The target is an anti-sigma factor antagonist from Actinomycetes.

Target sequence: MSPLNIVTQNTSTGPVLQIVGDLDYFTAPELRESASELTLRTGQLLVMDLAGLEFCDSSGINALLGVRSVARAHSADTALAAVPANLLRILRIAGLDHVFTFLPHA

Starting nanobody (the binder), numbered sequentially along its chain: QVQLVESGGGLVQAGGSLRLSCAASGFTFSIFDMYWYRQAPGKEREWVAAIMVIANFAEYADSVKGRFTISRDNAKNTVYLQMNSLKPEDTAVYYCYVKLGRKYWGQGTQVTVSA

The predicted pose of the binder on its target:
């Protein structure tokens, strides 16, 4: 059983990926695959909901950037919702706080 | 086989210094974040420091900020913890840790700080 669970929801503005559990080197491919399976249209917003995220390391952050790349390839934007405080601090130190749109809730 | 082997622990007086090492093998060391944890007798294991591959930076628990420095040498597959201004409350078994899907811990090295 994978320690990562991804639930896809569709909204009027775009898909939402609910990312629950551990996002690391070994689970990152599951996230990338879920993103590649989305139907994305120009101008949509792909939201990655991190409310249930329990672990995220450097490989996990790279996976989030990879999902952003998928969205941009379809002329869609990305946002991170409900980012855990520890992860937000890491993103700011790494200079990635301007790369993503941040939302308080998905 | 994933192995993490800590060394460098010992007995030191308060105010002293120690440098811990963790030799890693069995995985591609340079692409994974590395962590130090510690566990005092009768207490839960607690996070001490992390060295993150992304942006190549270090992060510390509030209780050790300014006193401890984590570093790594990718050529030697080794992570270090320089511990300065040691206090009796730093007495613990110190563990090297990596998450490679599963959680991997070293055997630990004892640090004892006498008053």
């Amino acid at each position: 059983m994978s320690p990562l669970n991804i639930v896809t929801q569709n909204t009027s503005t775009g898909p939402v990926l609910q990312i629950v559990g551990d996002l690391d080197y070994f689970t990152a491919p599951e996230l990338r695959e879920s993103a590649s399976e989305l139907t994305l249209r120009t101008g949509q917003l792909l939201v990655m909901d991190l409310a249930g995220l329990e672990f995220c390391d450097s490989s996990g952050i790279n996976a989030l950037l990879g999902v952003r790349s998928v969205a941009r390839a379809h002329s869609a934007d990305t946002a991170l919702a409900a980012v855990p405080a520890n992860l937000l601090r890491i993103l700011r130190i790494a200079g990635l706080d301007h790369v993503f749109t941040f939302l308080p809730h998905a | 086989q994933v192995q993490l082997v800590e060394s460098g622990g010992g007995l030191v007086q308060a105010g002293g210094s120690l440098r811990l090492s963790c030799a890693a093998s069995g995985f591609t060391f340079s692409i994974f974040d590395m962590y130090w944890y510690r566990q005092a007798p009768g207490k839960e294991r607690e996070w001490v420091a992390a060295i993150m591959v992304i942006a190549n930076f270090a992060e510390y628990a509030d209780s050790v900020k300014g006193r401890f420095t984590i570093s790594r040498d990718n050529a030697k597959n080794t992570v270090y913890l320089q511990m300065n201004s040691l206090k009796p409350e730093d007495t613990a078994v110190y563990y090297c840790y990596v998450k490679l899907g599963r959680k991997y811990w070293g055997q630990g090295t004892q640090v004892t700080v006498s008053a």

All structures and binding outcomes here are computer predictions, not measurements.

The first design is I31D+V53L+F57L. Binder I31 in CDR1 rests against target Y25, while in CDR2 the V53 backbone hydrogen-bonds to target S58 and F57 lies on target I90 and I93. If these mutations were made, binding would probably improve, and this becomes the working design. L57 also reaches target A94, L53 keeps the backbone bond, and D31 only grazes Y25. Binder Y35 gains target F55, while binder L100 loosens from target F26. Leucine may fit the nonpolar helix surface better, but no mutation is tested alone.

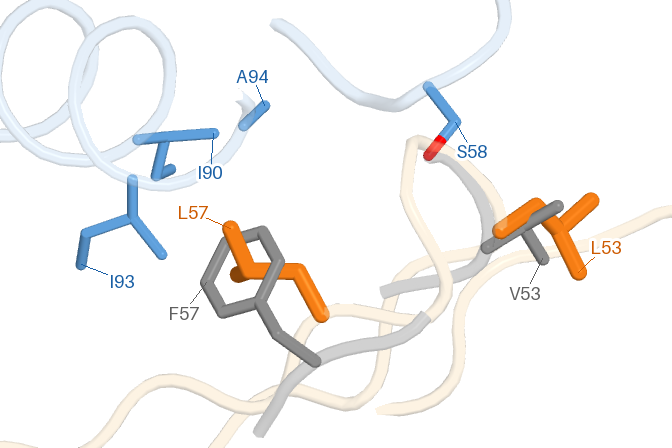
F57L and V53L near target S58, I90, I93 and A94, with old side chains gray, new ones orange and target residues blue. In every panel, a dashed line is a polar contact in that particular model; the text goes by what most predictions agree on, which may be fewer bonds.

Y35L replaces the CDR1 tyrosine that lies against target F55. In the computational screen, it is predicted to weaken binding. L35 makes no lasting target contact, probably because the shorter side chain cannot reach the aromatic ring.

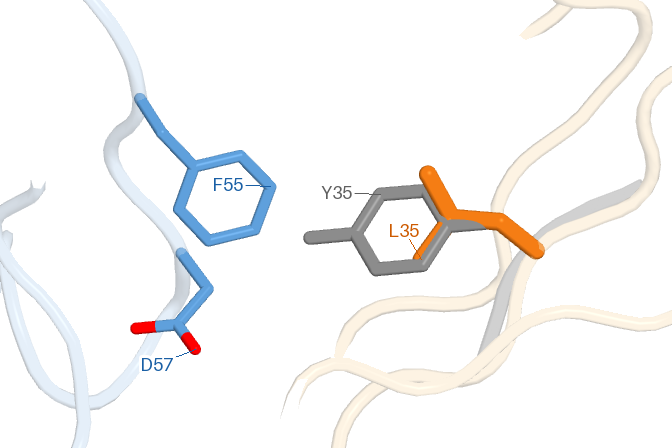
Y35L beside target F55 and D57.

In F32D+Y97L+L100T, binder F32 starts against target Y25 and F26, while Y97 and L100 in CDR3 only brush target F55 and F26, respectively. Placed in the working design, these mutations shift predicted binding very unfavorably. No reliable pose emerges. A charge facing aromatic rings could be costly, though the other mutations may contribute.

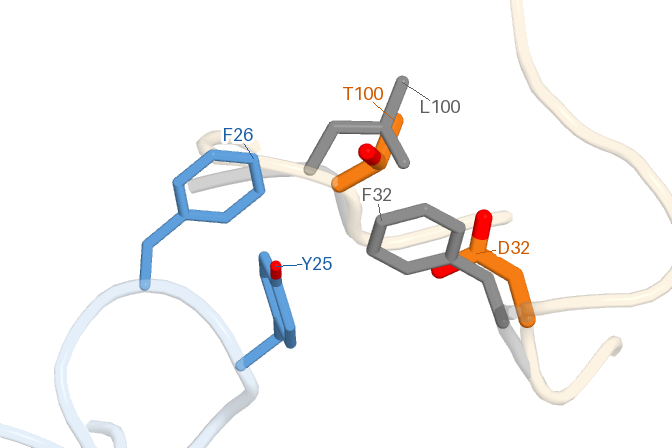
F32D and L100T near target Y25 and F26.

F32H+L53V+K99R alters the same aromatic contact, the residue whose backbone bonds to target S58, and binder K99, which forms salt bridges with target D22 and D24 and touches F55. The combination is likely to be highly detrimental to binding. R99 keeps the salt bridges and V53 the backbone bond, but H32 holds Y25 without F26. Binder Y35 loses target F55, and binder E59 loses target I93. Preserving the positive charge appears insufficient when packing erodes.

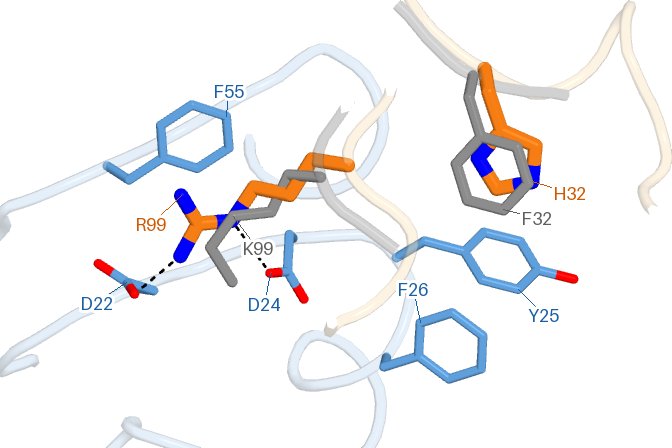
K99R and F32H with target D22, D24, Y25, F26 and F55.

K99N alone puts a short, neutral amide in place of the lysine paired with target D22 and D24. Its predicted affinity trails that of the working design by a wide margin. The complex has no dependable pose, suggesting that this version of the binder relies on those salt bridges.

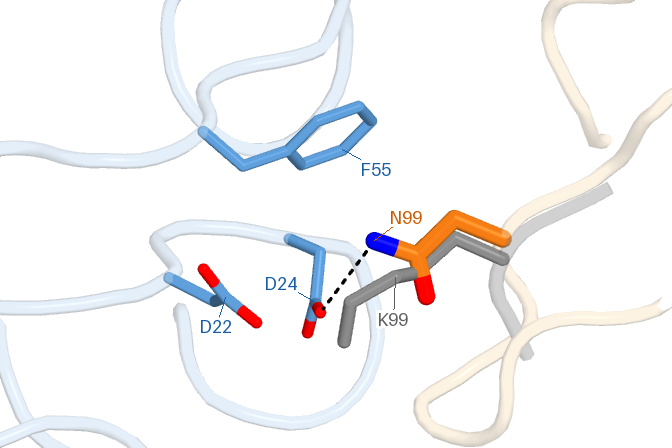
K99N facing target D22, D24 and F55.

K99L swaps that lysine, which also lies against target F55, for a hydrocarbon side chain. If it were made, binding would probably be severely compromised. Again the binder cannot be placed reliably. Leucine might suit F55, but it offers the aspartates neither charge nor hydrogen bonds.

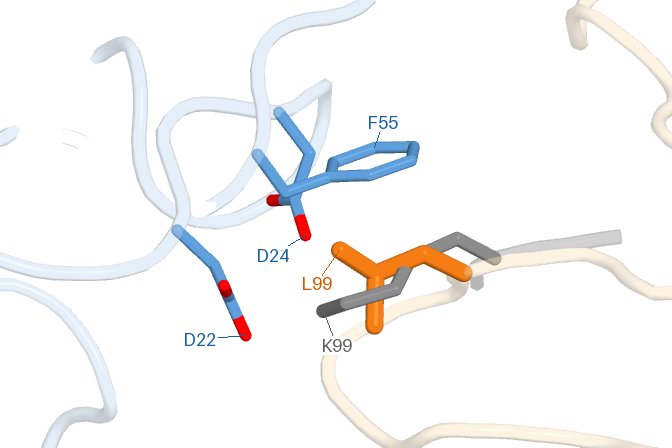
K99L facing target D22, D24 and F55.

D33Y+Y97D+L100T combines mutations at the CDR3 residues that skim target F55 and F26 with one at binder D33. This aspartate hydrogen-bonds to the side chain and backbone of target S58, despite the like charge of nearby target D57. The screen predicts much weaker binding, with no trustworthy pose. Tyrosine may be too large to reproduce the S58 bonds, and D97 adds negative charge near an acidic surface.

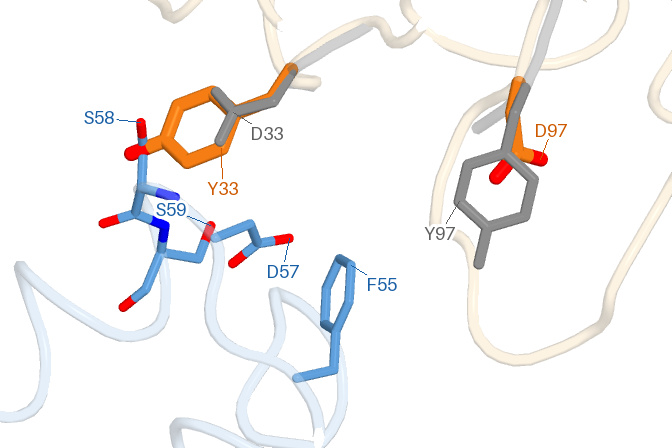
D33Y and Y97D laid onto the earlier design's pose, near target F55, D57, S58 and S59.

E59L changes a CDR2 glutamate that lies against target R89 and I93 and, in the starting nanobody, forms a salt bridge with R89. Placed in the working design, it shifts predicted binding favorably and is carried forward. L59 settles against target I90. Nonpolar packing on this helix appears to be worth more than an acid beside the arginine.

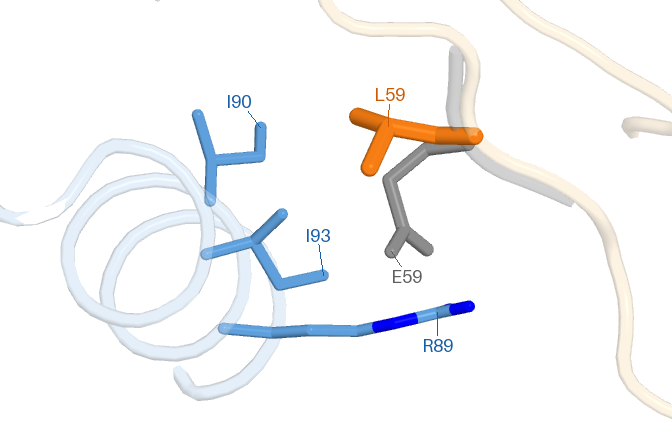
E59L beside target R89, I90 and I93.

In T28V+F32V+K99N, binder T28 has no stable target contact, F32 covers target Y25 and F26, and K99 pairs with target D22 and D24. Relative to the working design, the set is likely to be very harmful to binding. No convincing pose is found, plausibly because aromatic packing and salt bridges are removed without compensation.

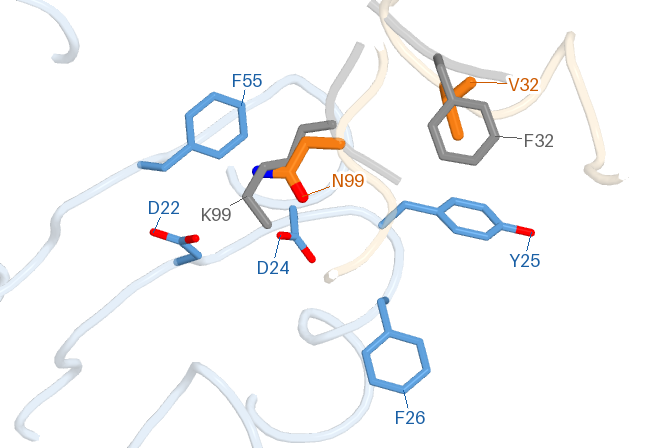
K99N and F32V with target D22, D24, Y25, F26 and F55.

Y35N+M52N+L100S makes a residue polar in each CDR. Binder Y35 now only skims target F55 and D57, M52 lies on target D57 and I90, and L100 rests on target F26. The predicted affinity falls far below that of the working design, and the pose is unresolved. Small polar side chains probably cover these largely nonpolar partners poorly.

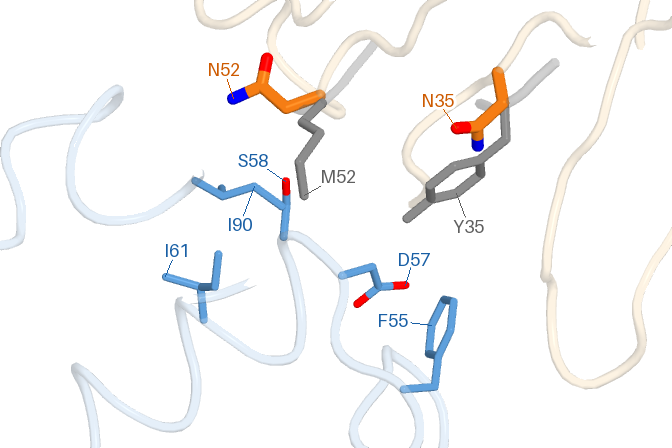
M52N and Y35N near target F55, D57, S58, I61 and I90.

F32V+K99N+R102G again alters the binder's contacts with target Y25 and F26 and with D22 and D24, this time alongside R102, a CDR3 residue with no persistent target contact. If these mutations were made, binding would probably improve, and they enter the working design. N99 hydrogen-bonds to D22 and D24 and touches target F55, V32 keeps Y25, and G102 grazes D24. Binder D31 gains a hydrogen bond to Y25, binder D33 packs against target D57, and the binder's L100 backbone bonds to D24.

Glycine may let CDR3 settle where hydrogen bonds can replace the lysine's salt bridges. However, this design differs from T28V+F32V+K99N at both positions 28 and 102, so the reversal cannot be assigned to R102G alone.

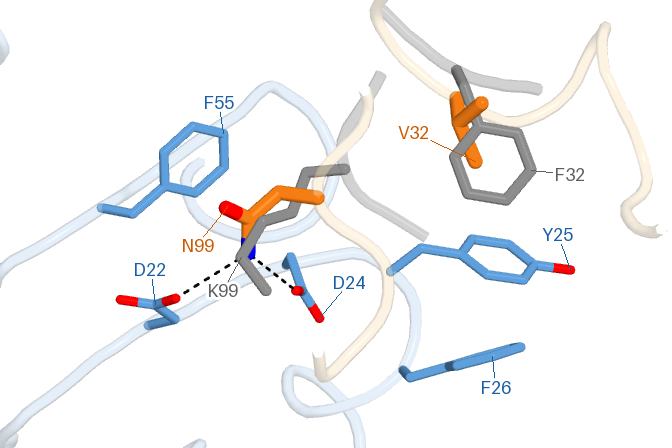
K99N and F32V among target D22, D24, Y25, F26 and F55.

D31S+V32T+N99F replaces binder D31 and V32, both against target Y25, and N99, which bonds to target D22 and D24. In the screen, it is predicted to weaken binding greatly. S31 and T32 lose steady contact, and F99 lies against D22, D24 and F55 without hydrogen bonding. Binder D33 also loses its packing on target D57, Y35 leaves target F55, and L100 loses its backbone bond. Releasing Y25 while covering carboxylates with a nonpolar ring probably costs at both sites.

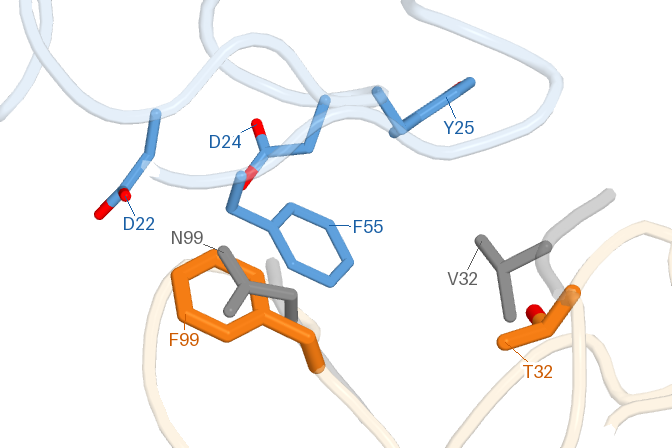
N99F and V32T with target D22, D24, Y25 and F55.

G101Y adds a large side chain to a CDR3 glycine whose backbone bonds to target D24. Placed in the working design, it shifts predicted binding sharply for the worse. Y101 keeps that bond, hydrogen-bonds to the backbone of target S2, and touches target S2, P3, F26 and T27. Binder L100, however, loses its backbone bond to D24. The ring may displace the loop at a cost that the added contacts do not repay.

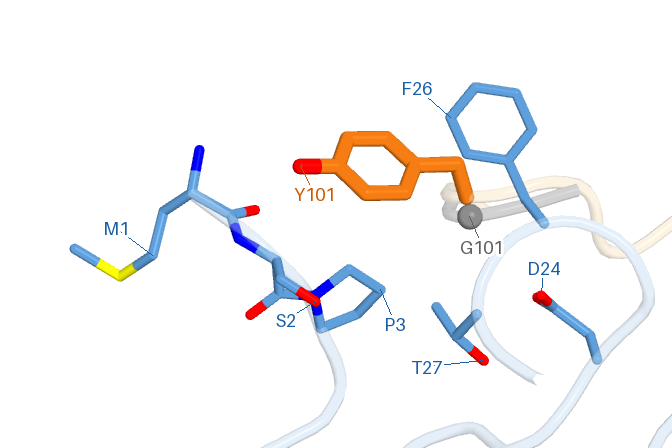
G101Y near target M1, S2, P3, D24, F26 and T27.

A55Y enlarges the CDR2 alanine that sits against target A94. It is likely to be detrimental to binding. Y55 touches both A94 and target L96, but binder I54 loses L96. The tyrosine seems to displace a neighbor that already fits well.

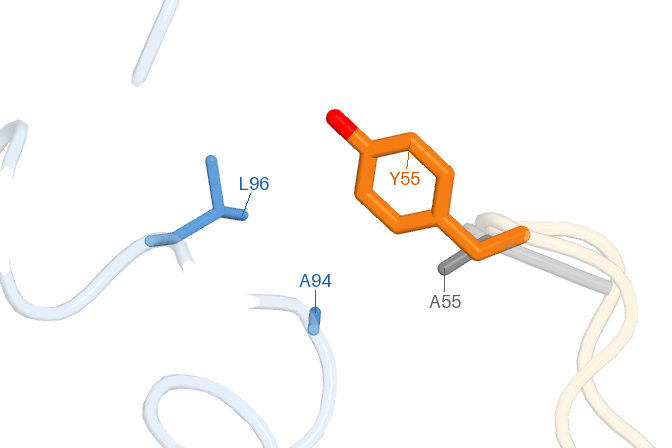
A55Y beside target A94 and L96.

D31V removes the binder aspartate that rests on and hydrogen-bonds to target Y25. Its predicted affinity roughly equals that of the working design, which keeps D31. V31 still lies against the ring, so the hydrogen bond appears dispensable when packing remains.

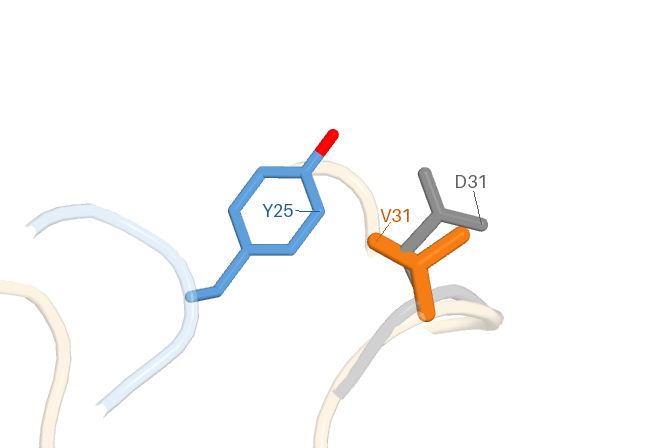
D31V against target Y25.

D33Y+L53D+L100V alters binder D33 and L53, both hydrogen-bonded to target S58, and L100, which bonds to target D24 through its backbone and covers Y25 and F26. If these mutations were made, binding would probably be badly compromised. No reliable pose results. Disruption around S58 is a plausible cause, as with the earlier D33Y combination, but the shorter V100 may also matter.

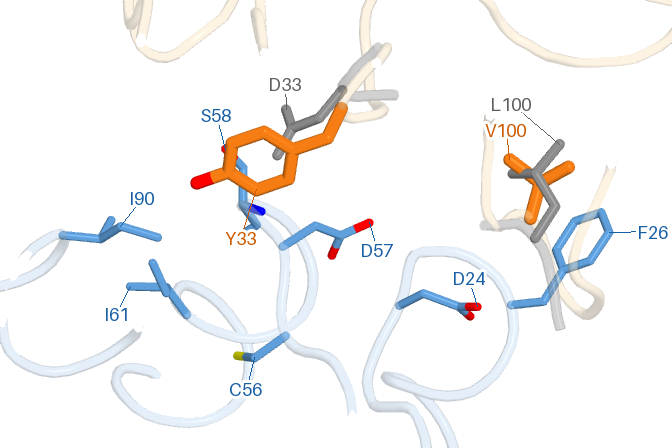
D33Y and L100V laid onto the earlier design's pose, near target D24, F26, D57, S58, I61 and I90.

G101A adds only a methyl group to the binder glycine bonded to target D24. The screen predicts essentially unchanged binding, and G101 stays. A101 retains the backbone bond and touches target F26. The position apparently has room for a small side chain but gains little from it.

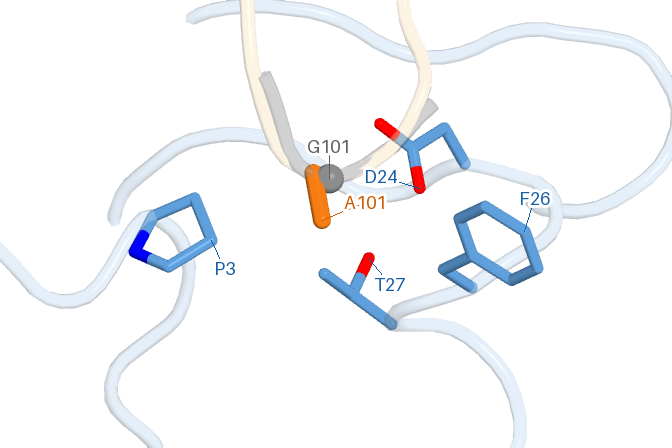
G101A near target P3, D24, F26 and T27.

D33E+L59Q+G102S changes the binder aspartate bonded to target S58, the leucine on target I90 and the glycine grazing target D24. Placed in the working design, it shifts predicted binding very unfavorably and leaves the pose uncertain. A longer acid could miss S58, glutamine could suit I90 poorly, and serine could restrict CDR3; these effects cannot be separated.

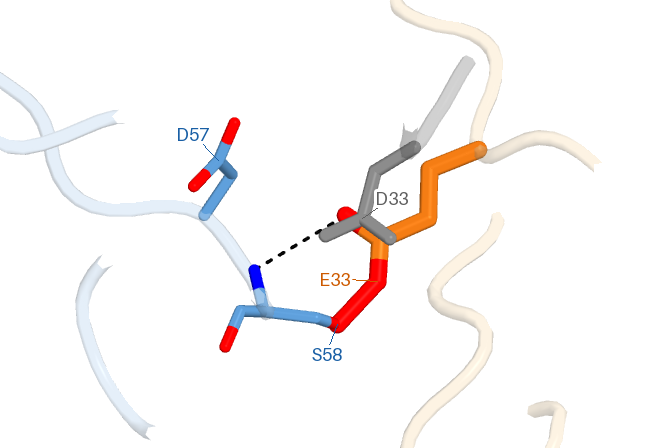
D33E beside target D57 and S58.

In D31A+Y35W+I54A, binder D31 starts on target Y25 and Y35 on target F55, while I54 lies against target S58, I61 and L96. The combination is likely to be strongly detrimental to binding. A31 and W35 keep their aromatic partners, and A54 keeps its backbone bond to S58 but loses I61 and L96. Binder W47 gains target R89, while L100 loses target F26. The nonpolar space vacated by isoleucine is a plausible, though unisolated, cause.

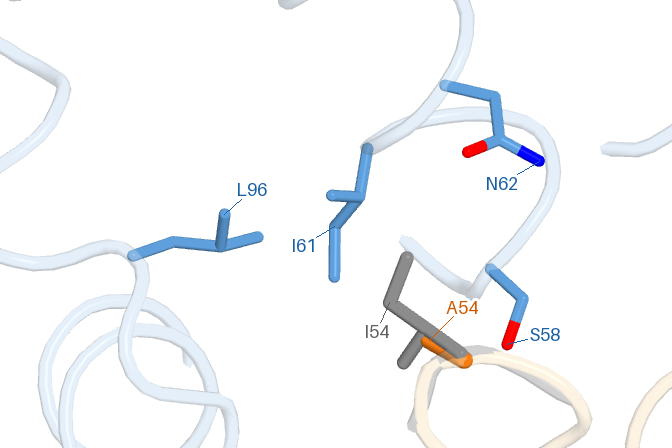
I54A near target S58, I61, N62 and L96.

The best design overall carries I31D+F32V+V53L+F57L+E59L+K99N+R102G. It is predicted to bind far better than the starting nanobody, and its interface is modelled with confidence.

Final sequence: QVQLVESGGGLVQAGGSLRLSCAASGFTFSDVDMYWYRQAPGKEREWVAAIMLIANLALYADSVKGRFTISRDNAKNTVYLQMNSLKPEDTAVYYCYVNLGGKYWGQGTQVTVSA

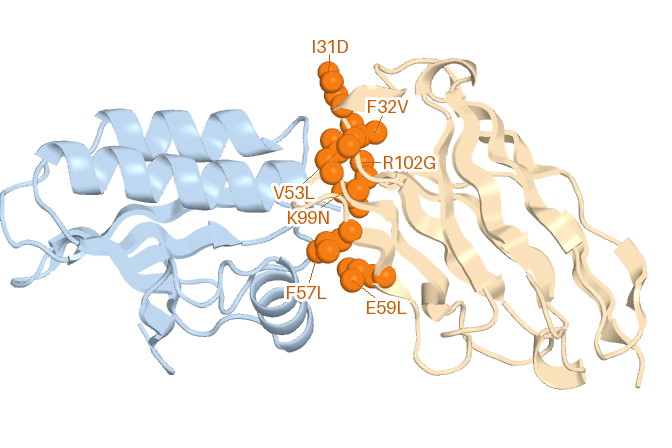
The final complex, with the target pale blue, the binder pale orange and side chains that differ from the start as orange spheres.

Against this target, the predictions favor hydrogen bonds flanked by nonpolar packing. Target S58 is held by binder D33 and the backbones of L53 and I54; every combination that replaces D33 fares much worse. The nonpolar surface formed by target I61, I90, I93, A94 and L96 suits binder M52, I54, a small A55, and leucines at 57 and 59. Target Y25, F26 and F55 favor packing from binder positions 31, 32, 100 and 35, with aspartate or valine at 31 and tyrosine over leucine at 35.

Target D22 and D24 favor a polar partner at binder position 99: lysine in the earlier designs, or asparagine in the setting of V32 and G102. In the final design, the backbones of binder L100 and G101 also bond to D24, and binder K103 forms a salt bridge with D22. The predictions disfavor nonpolar residues at 99, bulky rings at 55 and 101, and combinations that strip nonpolar contacts away.